# Mutating an antibody Fv against a sponge lev-9-like protein

The target is protein lev-9-like isoform X1 from Dysidea avara, possibly a single domain of it.

Target sequence: MPSKPPPCKPITCRPFEPIANGRIEVTGLMYASVAHFTCDPGYYITGSAVRSCDTDGEWNGIEGVCKQLCDERQNIPNAVVTIKP

Starting Fv, with each chain numbered sequentially: VH: DVQLQESGPSLVKPSQTLSLTCSVTGDSLSKSFPSWIRKFPGNRLEYMGFVLYEGRKLYNPSLKSRISITRDTSKNQYYLDLNSVTTEDTATYYCANIALDYWGQGTLVTVSA VL: DIVLTQSPATLSVTPGNSVSLSCRASQSLDKALHWYQQKSHESPRLLIKYASELESGIPSRFSGSGSGTDFTLSINSVETEDFGMYFCQQALSNLRTFGGGTKLEIK

Predicted complex (target, then binder):
Amino acid sequence: MPSKPPPCKPITCRPFEPIANGRIEVTGLMYASVAHFTCDPGYYITGSAVRSCDTDGEWNGIEGVCKQLCDERQNIPNAVVTIKP
Amino acid sequence: DVQLQESGPSLVKPSQTLSLTCSVTGDSLSKSFPSWIRKFPGNRLEYMGFVLYEGRKLYNPSLKSRISITRDTSKNQYYLDLNSVTTEDTATYYCANIALDYWGQGTLVTVSA
Amino acid sequence: DIVLTQSPATLSVTPGNSVSLSCRASQSLDKALHWYQQKSHESPRLLIKYASELESGIPSRFSGSGSGTDFTLSINSVETEDFGMYFCQQALSNLRTFGGGTKLEIK
């Protein structure tokens, strides 16, 4: 008698660990799910801001961290500059 | 300090289009993407869909082609259009971020002749 | 389509006692299940992520356990502000689905 084929196992990706100084929003953990990375004010994401769960069960794109923005006033040379807080 | 607030009509006639607005304050649209959820009488929750960047979206198949979710980044607003409504579309409608950890207050929409 | 079945539908409890709420999935979620509380006239509030991770600002009397298809939300020493609806939500598929809810009410 013909046997029923086994069901295909869905492709899944691992959930992310929390990201310091930011947050991660995911739509799911299956193939084609999307992860969106947002950094706290004063920080920027060094890797991909959007990553998708790919056919290999891995998130595509480049892993990053929320890195602190440089204060532009720190690059002002020895000049008399008055900046109101 | 992300806040979401739904607005729109509380009464819609059958066969019309239900149109709701979600207003986001506190952060720019680039930090959150909308999704819409509704709660029917009897406490059943239904995820309606989301829209990310252009061309990346999901709509609940139970809504077929009746649903459209759009956004206006200049106004920090997200829109839900549900066409051809019936009394079965009577529900409280919520907007939320895609992770579903920030929700608006909800708005009750009644579909009645 | 991932179906979540919550039981019981209604749970009556005297404040101070502990309760457990059940959520059963139609397929394995591994740990991709979230728990929400919804009180009357309020929006849902996220309590637990990924079966057991307590959300920031949620009292420690709430805890979650389970994996695969069977999940439990536990409330140790129920307080009067805990009465309301509790929903599980699968976070595996992009088309998120919710359980039918458990109403926690005063005995």
């Amino acid at each position: 008698m013909p046997s029923k084929p086994p069901p295909c196992k869905p492709i899944t990706c691992r959930p992310f660990e929390p990201i310091a100084n930011g947050r991660i929003e995911v739509t799911g953990l299956m193939y084609a799910s999307v992860a969106h990375f947002t950094c706290d004010p004063g920080y920027y994401i060094t890797g991909s801001a959007v990553r998708s769960c790919d056919t290999d069960g891995e998130w595509n794109g480049i892993e990053g961290v929320c890195k602190q923005l440089c204060d532009e006033r720190q690059n002002i040379p020895n000049a008399v500059v008055t900046i109101k807080p | 300090d992300v806040q979401l607030q739904e607005s729109g009509p509380s009464l819609v006639k059958p066969s019309q289009t239900l149109s709701l607005t979600c207003s986001v304050t506190g952060d720019s649209l680039s930090k959150s993407f909308p999704s819409w959820i509704r709660k029917f009488p009897g406490n059943r929750l239904e995820y309606m869909g989301f829209v990310l960047y252009e061309g990346r979206k999901l709509y609940n198949p139970s809504l077929k082609s009746r649903i459209s979710i759009t956004r206006d980044t200049s106004k920090n607003q997200y829109y839900l259009d549900l066409n051809s409504v019936t009394t079965e579309d009577t529900a409280t409608y919520y907007c939320a971020n895609i992770a579903l950890d920030y929700w608006g207050q909800g708005t009750l929409v009644t579909v009645s002749a | 389509d991932i179906v979540l079945t919550q039981s019981p539908a209604t749970l009556s409890v005297t404040p101070g006692n502990s309760v457990s709420l059940s959520c059963r999935a139609s397929q394995s979620l591994d740990k991709a299940l979230h728990w929400y509380q919804q009180k009357s006239h309020e929006s849902p509030r996220l309590l637990i992520k990924y079966a057991s991770e307590l959300e920031s600002g949620i009292p420690s009397r709430f805890s979650g356990s389970g994996s695969g298809t069977d999940f439990t939300l536990s409330i140790n020493s129920v307080e009067t502000e805990d009465f309301g609806m509790y929903f599980c939500q699968q976070a595996l598929s992009n088309l998120r689905t919710f359980g039918g809810g458990t109403k926690l009410e005063i005995k």

All structures and binding effects described here are computed, not measured.

## 1. Heavy I98W + light A91L

Heavy I98, in CDR-H3, rests against target E25 and T27, while light A91, in CDR-L3, only grazes target G28 and L29. Heavy I98W + light A91L seems to diminish predicted affinity sharply. The mutant yields no reliable bound structure, so its contacts cannot be read. Both side chains grow, which suggests crowding, but either could be responsible. The starting design remains the reference.

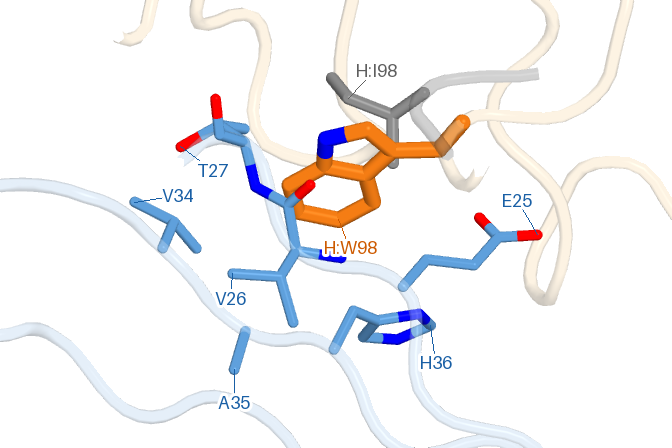
Heavy I98W near target E25, V26 and T27, with the old side chain gray, the new one orange and target residues blue. The close-ups each come from a single predicted structure, whose polar contacts are dashed; some don't hold up in repeat predictions, and the text doesn't count them.

## 2. Light N94Y

Light N94, in CDR-L3, lies against target T27 and S33 and hydrogen-bonds to both. With N94Y, the modelled association with the target deteriorates, and the mutation is dropped. Tyrosine touches target T27 and A32 but makes neither hydrogen bond, and light R96 loses its bond to the target V26 backbone. The two target hydroxyls probably need a short polar partner, a role the long aromatic side chain cannot fill.

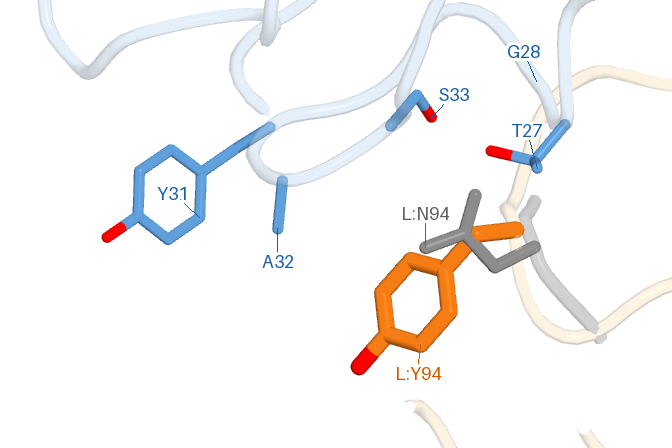
Light N94Y beside target T27, A32 and S33.

## 3. Heavy K31R + light A32I

Heavy K31, in CDR-H1, contacts target T38 and shares a backbone hydrogen bond with it. Light A32, in CDR-L1, brushes target L29. With heavy K31R + light A32I applied, predicted binding is reduced, so neither is kept. Isoleucine packs more fully against target L29, but arginine leaves T38 and only skims target H36. The lost bond may outweigh the added packing, although the two effects cannot be separated.

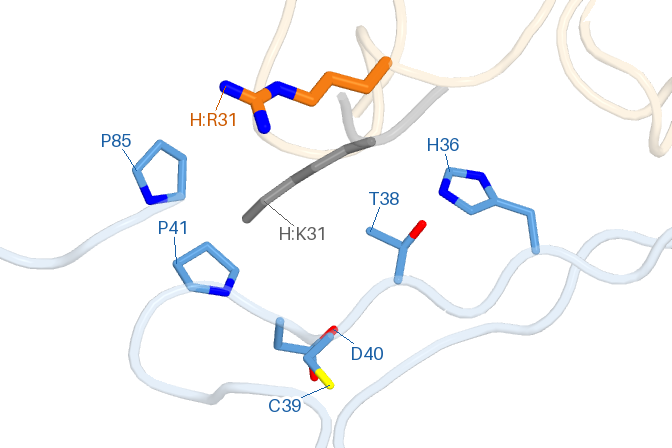
Heavy K31R with target H36, T38 and D40.

## 4. Heavy F50Y

Heavy F50, in CDR-H2, sets its ring against target T27. By the model's reckoning, the F50Y variant is about as good a binder as the reference, which stays in place. Tyrosine keeps the contact, so the added hydroxyl appears to be tolerated without being useful. Elsewhere, light N94 gains a hydrogen bond to the target G28 backbone, while light L92 loses one to target M30.

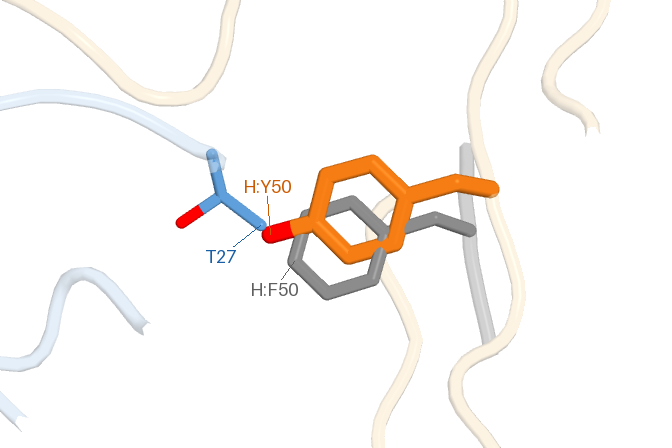
Heavy F50Y against target T27.

## 5. Light A91P

Light A91 sits at the fringe of target G28 and L29. A91P seems to leave predicted affinity intact and is not adopted. Proline makes the same glancing contacts, although heavy I98 slips off target E25 and light N94 packs less against target S33. A compact, rigid residue apparently fits this part of CDR-L3 but adds nothing.

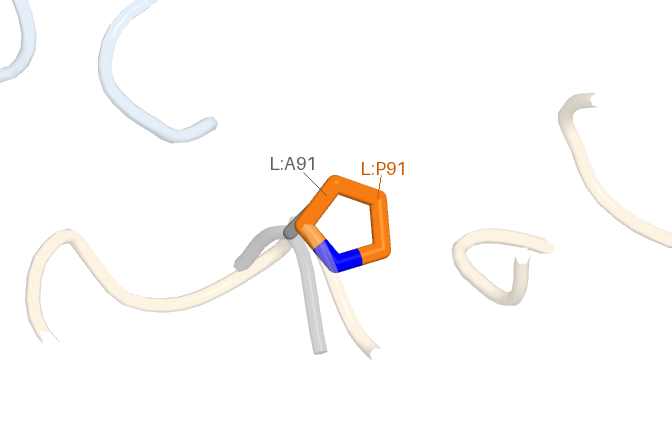
Light A91P, with no target residue close enough to be drawn.

## 6. Heavy L52Q

Heavy L52, in CDR-H2, makes a hydrophobic contact with target V34. With L52Q, the computed association weakens, and leucine is retained. Glutamine hardly reaches the valine. Heavy R56 also loses its hydrogen bond to target S52, heavy D101 its salt bridge with target R23, and light N94 its packing against target S33. A polar amide is probably a poor cover for the nonpolar valine.

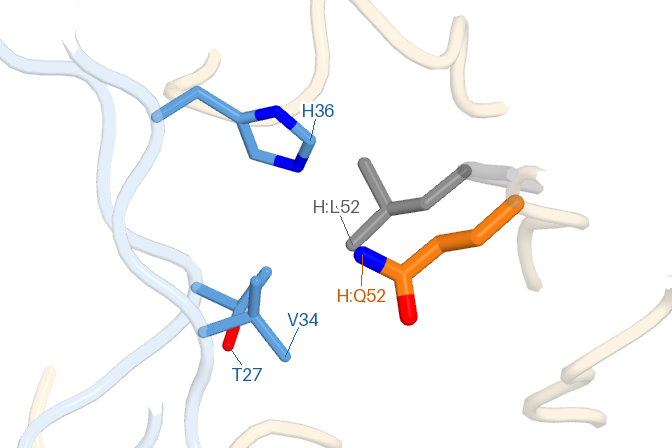
Heavy L52Q near target T27, V34 and H36.

## 7. Heavy L52I

This mutation replaces the same leucine, which lies against target V34, with its β-branched isomer. With L52I applied, binding is expected to be maintained, and the reference is unchanged. Isoleucine still covers the valine. Heavy D27 picks up a contact with target P41, and light R96 loses its bond to the target V26 backbone. Nonpolar character seems to matter more here than exact shape.

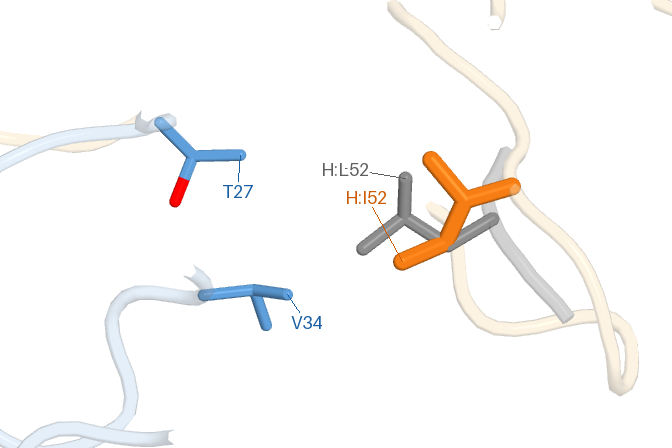
Heavy L52I beside target T27 and V34.

## 8. Light L92Q

Light L92, in CDR-L3, nestles against target loop residues L29 and M30 and forms backbone-to-backbone hydrogen bonds with both. The model rates the L92Q variant a weaker binder than the reference, and it is discarded. Glutamine keeps the bond to L29 and the packing against M30, but gives up the other two interactions. Since heavy F50Y lost the M30 bond without apparent cost, the missing leucine-to-leucine contact is the likelier cause.

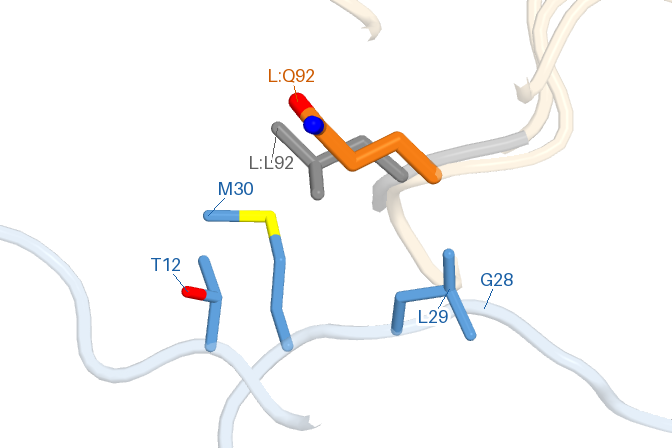
Light L92Q with target G28, L29 and M30.

## 9. Heavy S30G + L52M

Heavy S30, in CDR-H1, has a backbone hydrogen bond with target H36, and heavy L52 touches target V34. S30G + L52M seems to preserve predicted affinity, and the pair is not carried forward. Glycine makes no lasting contact, whereas the flexible methionine spreads across target V34, H36 and V50. Heavy R56 also reaches V50, and light R96 loses its bond to the target V26 backbone. Gains and losses may cancel, or both mutations may be neutral.

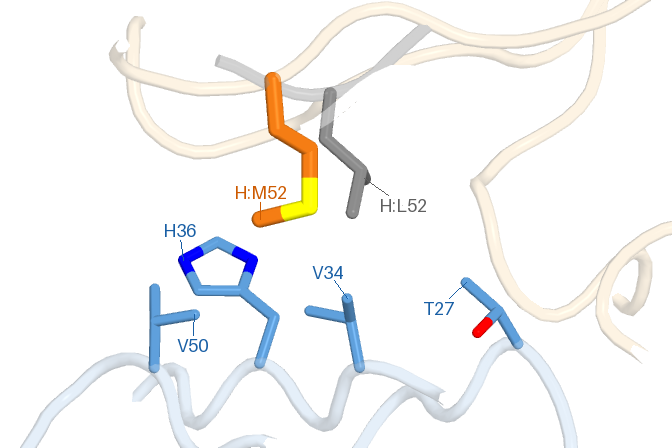
Heavy L52M among target V34, H36 and V50.

## 10. Heavy F33N

Heavy F33, in CDR-H1, leans on target H36. With F33N, the predicted association improves, and this mutant becomes the reference. Asparagine hydrogen-bonds to the histidine, and CDR-H2 joins in: heavy Y53 packs against H36 and heavy E54 forms another hydrogen bond with it. Light N94 loses some contact with target S33. A smaller, more polar side chain probably suits the imidazole and lets neighboring residues approach it.

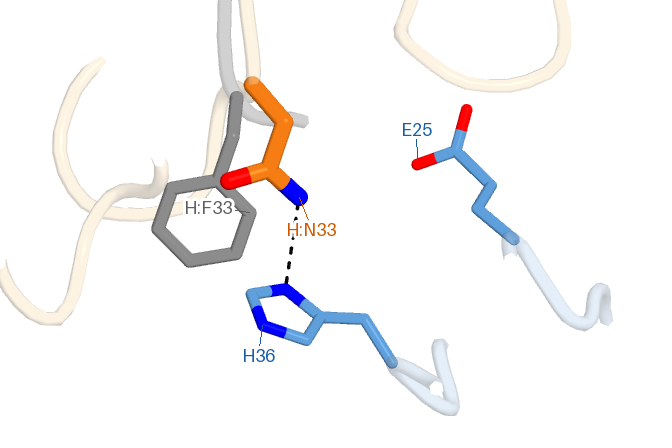
Heavy F33N next to target E25 and H36.

## 11. Light A32R + S93V

Light A32 makes slight contact with target L29, as does light S93, in CDR-L3, with target T27, G28 and M30. With A32R + S93V applied, predicted binding is greatly reduced, and both are rejected. No dependable complex emerges, so the cause is uncertain. A long, charged arginine may fit poorly beside the target leucine, or valine may disturb CDR-L3 between its contact residues, light L92 and N94.

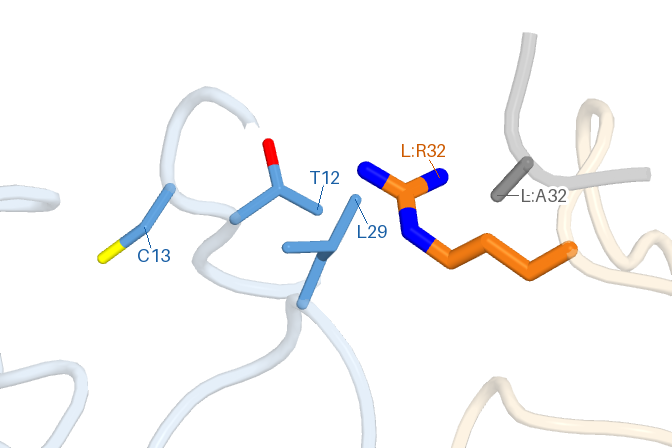
Light A32R near target T12, C13 and L29.

## 12. Heavy A99N

Heavy A99, in CDR-H3, touches target E25. By the model's reckoning, the A99N variant is a stronger binder than the reference and replaces it. Asparagine keeps that contact and hydrogen-bonds to the backbone of target I24 and V26. Its amide, both donor and acceptor, is well suited to the free backbone groups of a strand, which plausibly explains the gain. In addition, heavy N33 now bonds to target E25, heavy I98 reaches target V26, and the negative charge of heavy D101 is no longer close to that of E25.

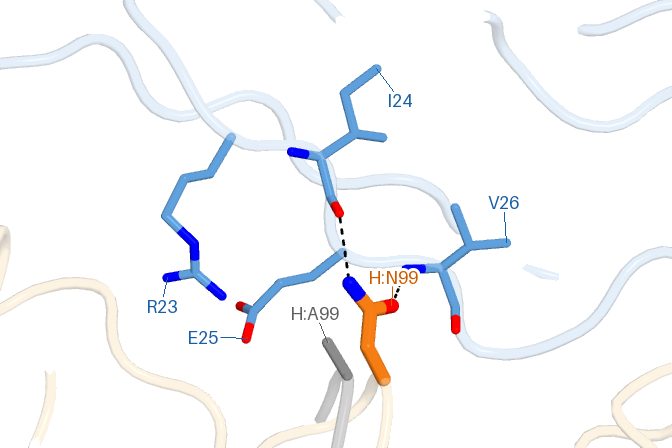
Heavy A99N along target I24, E25 and V26.

## 13. Heavy S30R

In the current reference, heavy S30 has no persistent contact with the target. S30R seems to leave computed affinity about where it was, so serine stays. Arginine finds no steady partner either, and its added length and charge presumably go unused at the edge of the site.

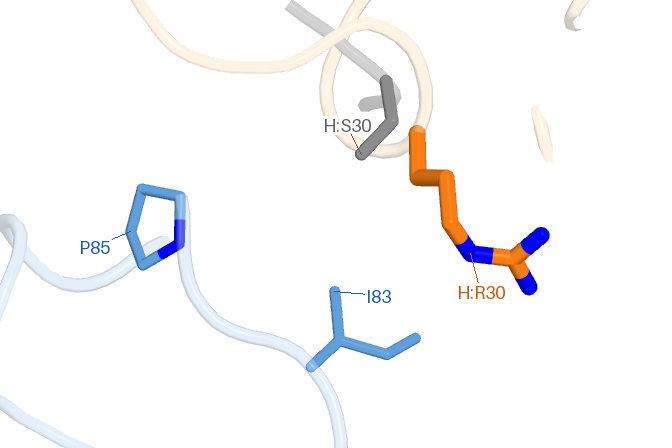
Heavy S30R with target I83 and P85.

## 14. Heavy P34V + light N94D

Heavy P34, in CDR-H1, does not engage the target, while light N94 hydrogen-bonds to target T27 and S33 and packs against T27. With heavy P34V + light N94D, the modelled association improves, and both enter the reference. Aspartate keeps both bonds, restores packing against S33 and adds a bond to the target G28 backbone, while light L92 loses its bond to target M30. A carboxylate is a good acceptor for hydroxyl and backbone NH groups, which may explain the gain. Valine makes no steady contact but could act through the shape of its loop, so neither mutation can take sole credit.

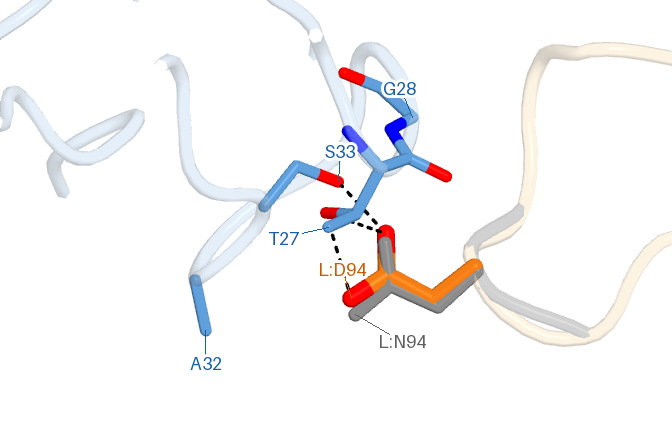
Light N94D among target T27, G28 and S33.

## 15. Heavy N99M + light D94T

Heavy N99 bonds to the backbone of target I24 and V26 and touches E25. Light D94 bonds to target T27, S33 and the G28 backbone. With heavy N99M + light D94T applied, binding is predicted to be reduced, and the reference stands. Methionine lies against target E25 and V26 without hydrogen bonds, and threonine only brushes T27 and S33. Heavy E54 gains packing against target H36, but heavy R56 loses a bond to the target A32 backbone and light L92 its packing against target L29. Dismantling both polar networks probably explains the decline, though the share of each is unknown.

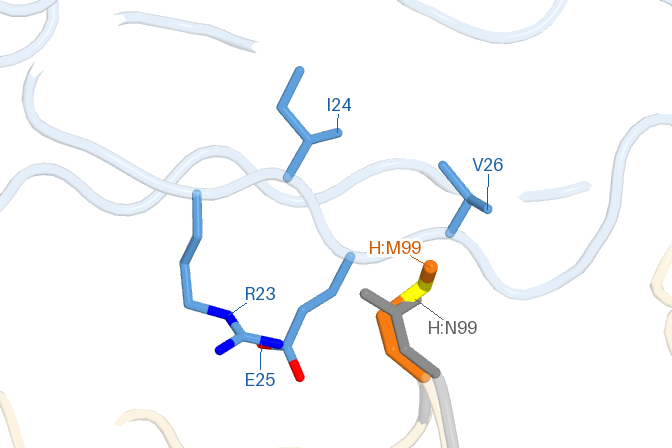
Heavy N99M beside target I24, E25 and V26.

## 16. Heavy S32F

Heavy S32, in CDR-H1, makes no regular contact with the target. The model places the S32F variant about level with the reference, and it is not taken up. The phenyl ring just grazes target R23. There seems to be room for it, but too little surface to pack against.

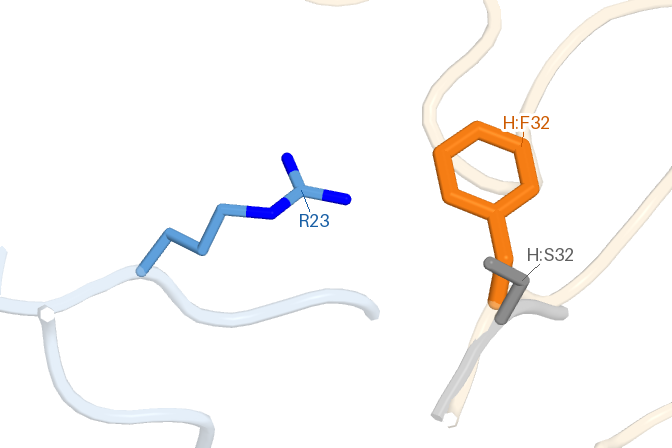
Heavy S32F near target R23.

## 17. Heavy N33H

Heavy N33 hydrogen-bonds to target E25 and H36. N33H seems to leave predicted affinity intact, and asparagine is kept. Histidine packs against H36 without either bond, and heavy L52 loses contact with target V34 and H36. The contacts do not explain why these losses cost so little. The two bonds are apparently dispensable, and what may count is that both residues are smaller and more polar than the original phenylalanine.

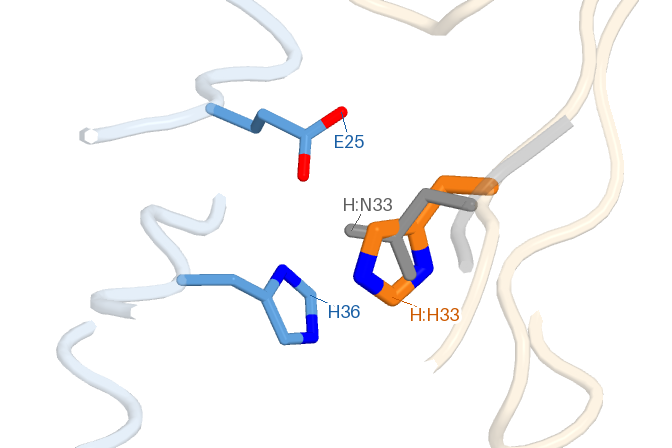
Heavy N33H next to target E25 and H36.

## What the predictions favor

The best design carries heavy F33N + P34V + A99N and light N94D. It is predicted to bind far better than the starting Fv, with a confidently modelled interface.

Final sequence: VH: DVQLQESGPSLVKPSQTLSLTCSVTGDSLSKSNVSWIRKFPGNRLEYMGFVLYEGRKLYNPSLKSRISITRDTSKNQYYLDLNSVTTEDTATYYCANINLDYWGQGTLVTVSA VL: DIVLTQSPATLSVTPGNSVSLSCRASQSLDKALHWYQQKSHESPRLLIKYASELESGIPSRFSGSGSGTDFTLSINSVETEDFGMYFCQQALSDLRTFGGGTKLEIK

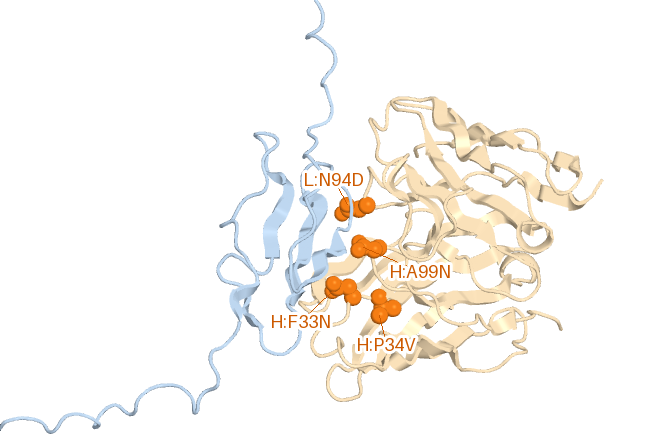
The final complex, with the target pale blue, the binder pale orange and side chains that differ from the start shown as orange spheres.

The predictions favor compact polar side chains along the target's strands. An asparagine at heavy 99 meets the backbone of target I24 and V26, and asparagine or histidine at heavy 33 faces target H36. Light 94 suits a short hydrogen-bond acceptor for target T27 and S33, with aspartate preferred as tested alongside heavy V34. Heavy N97, heavy E54 and light R96 add bonds to target E25, H36 and the V26–T27 backbone, respectively.

Nonpolar contacts flank this network: leucine or a similar residue at heavy 52 for target V34, leucine at light 92 for target L29 and M30, and an aromatic ring at heavy 50, with heavy I98, for target T27.

The predictions disfavor glutamine at either leucine position and tyrosine at light 94. Enlarging heavy 98 with light 91, or light 32 with light 93, brings the largest predicted losses, although only the pairs are tested. Extra bulk at heavy 30 or 32, where the target is largely out of reach, brings no predicted benefit.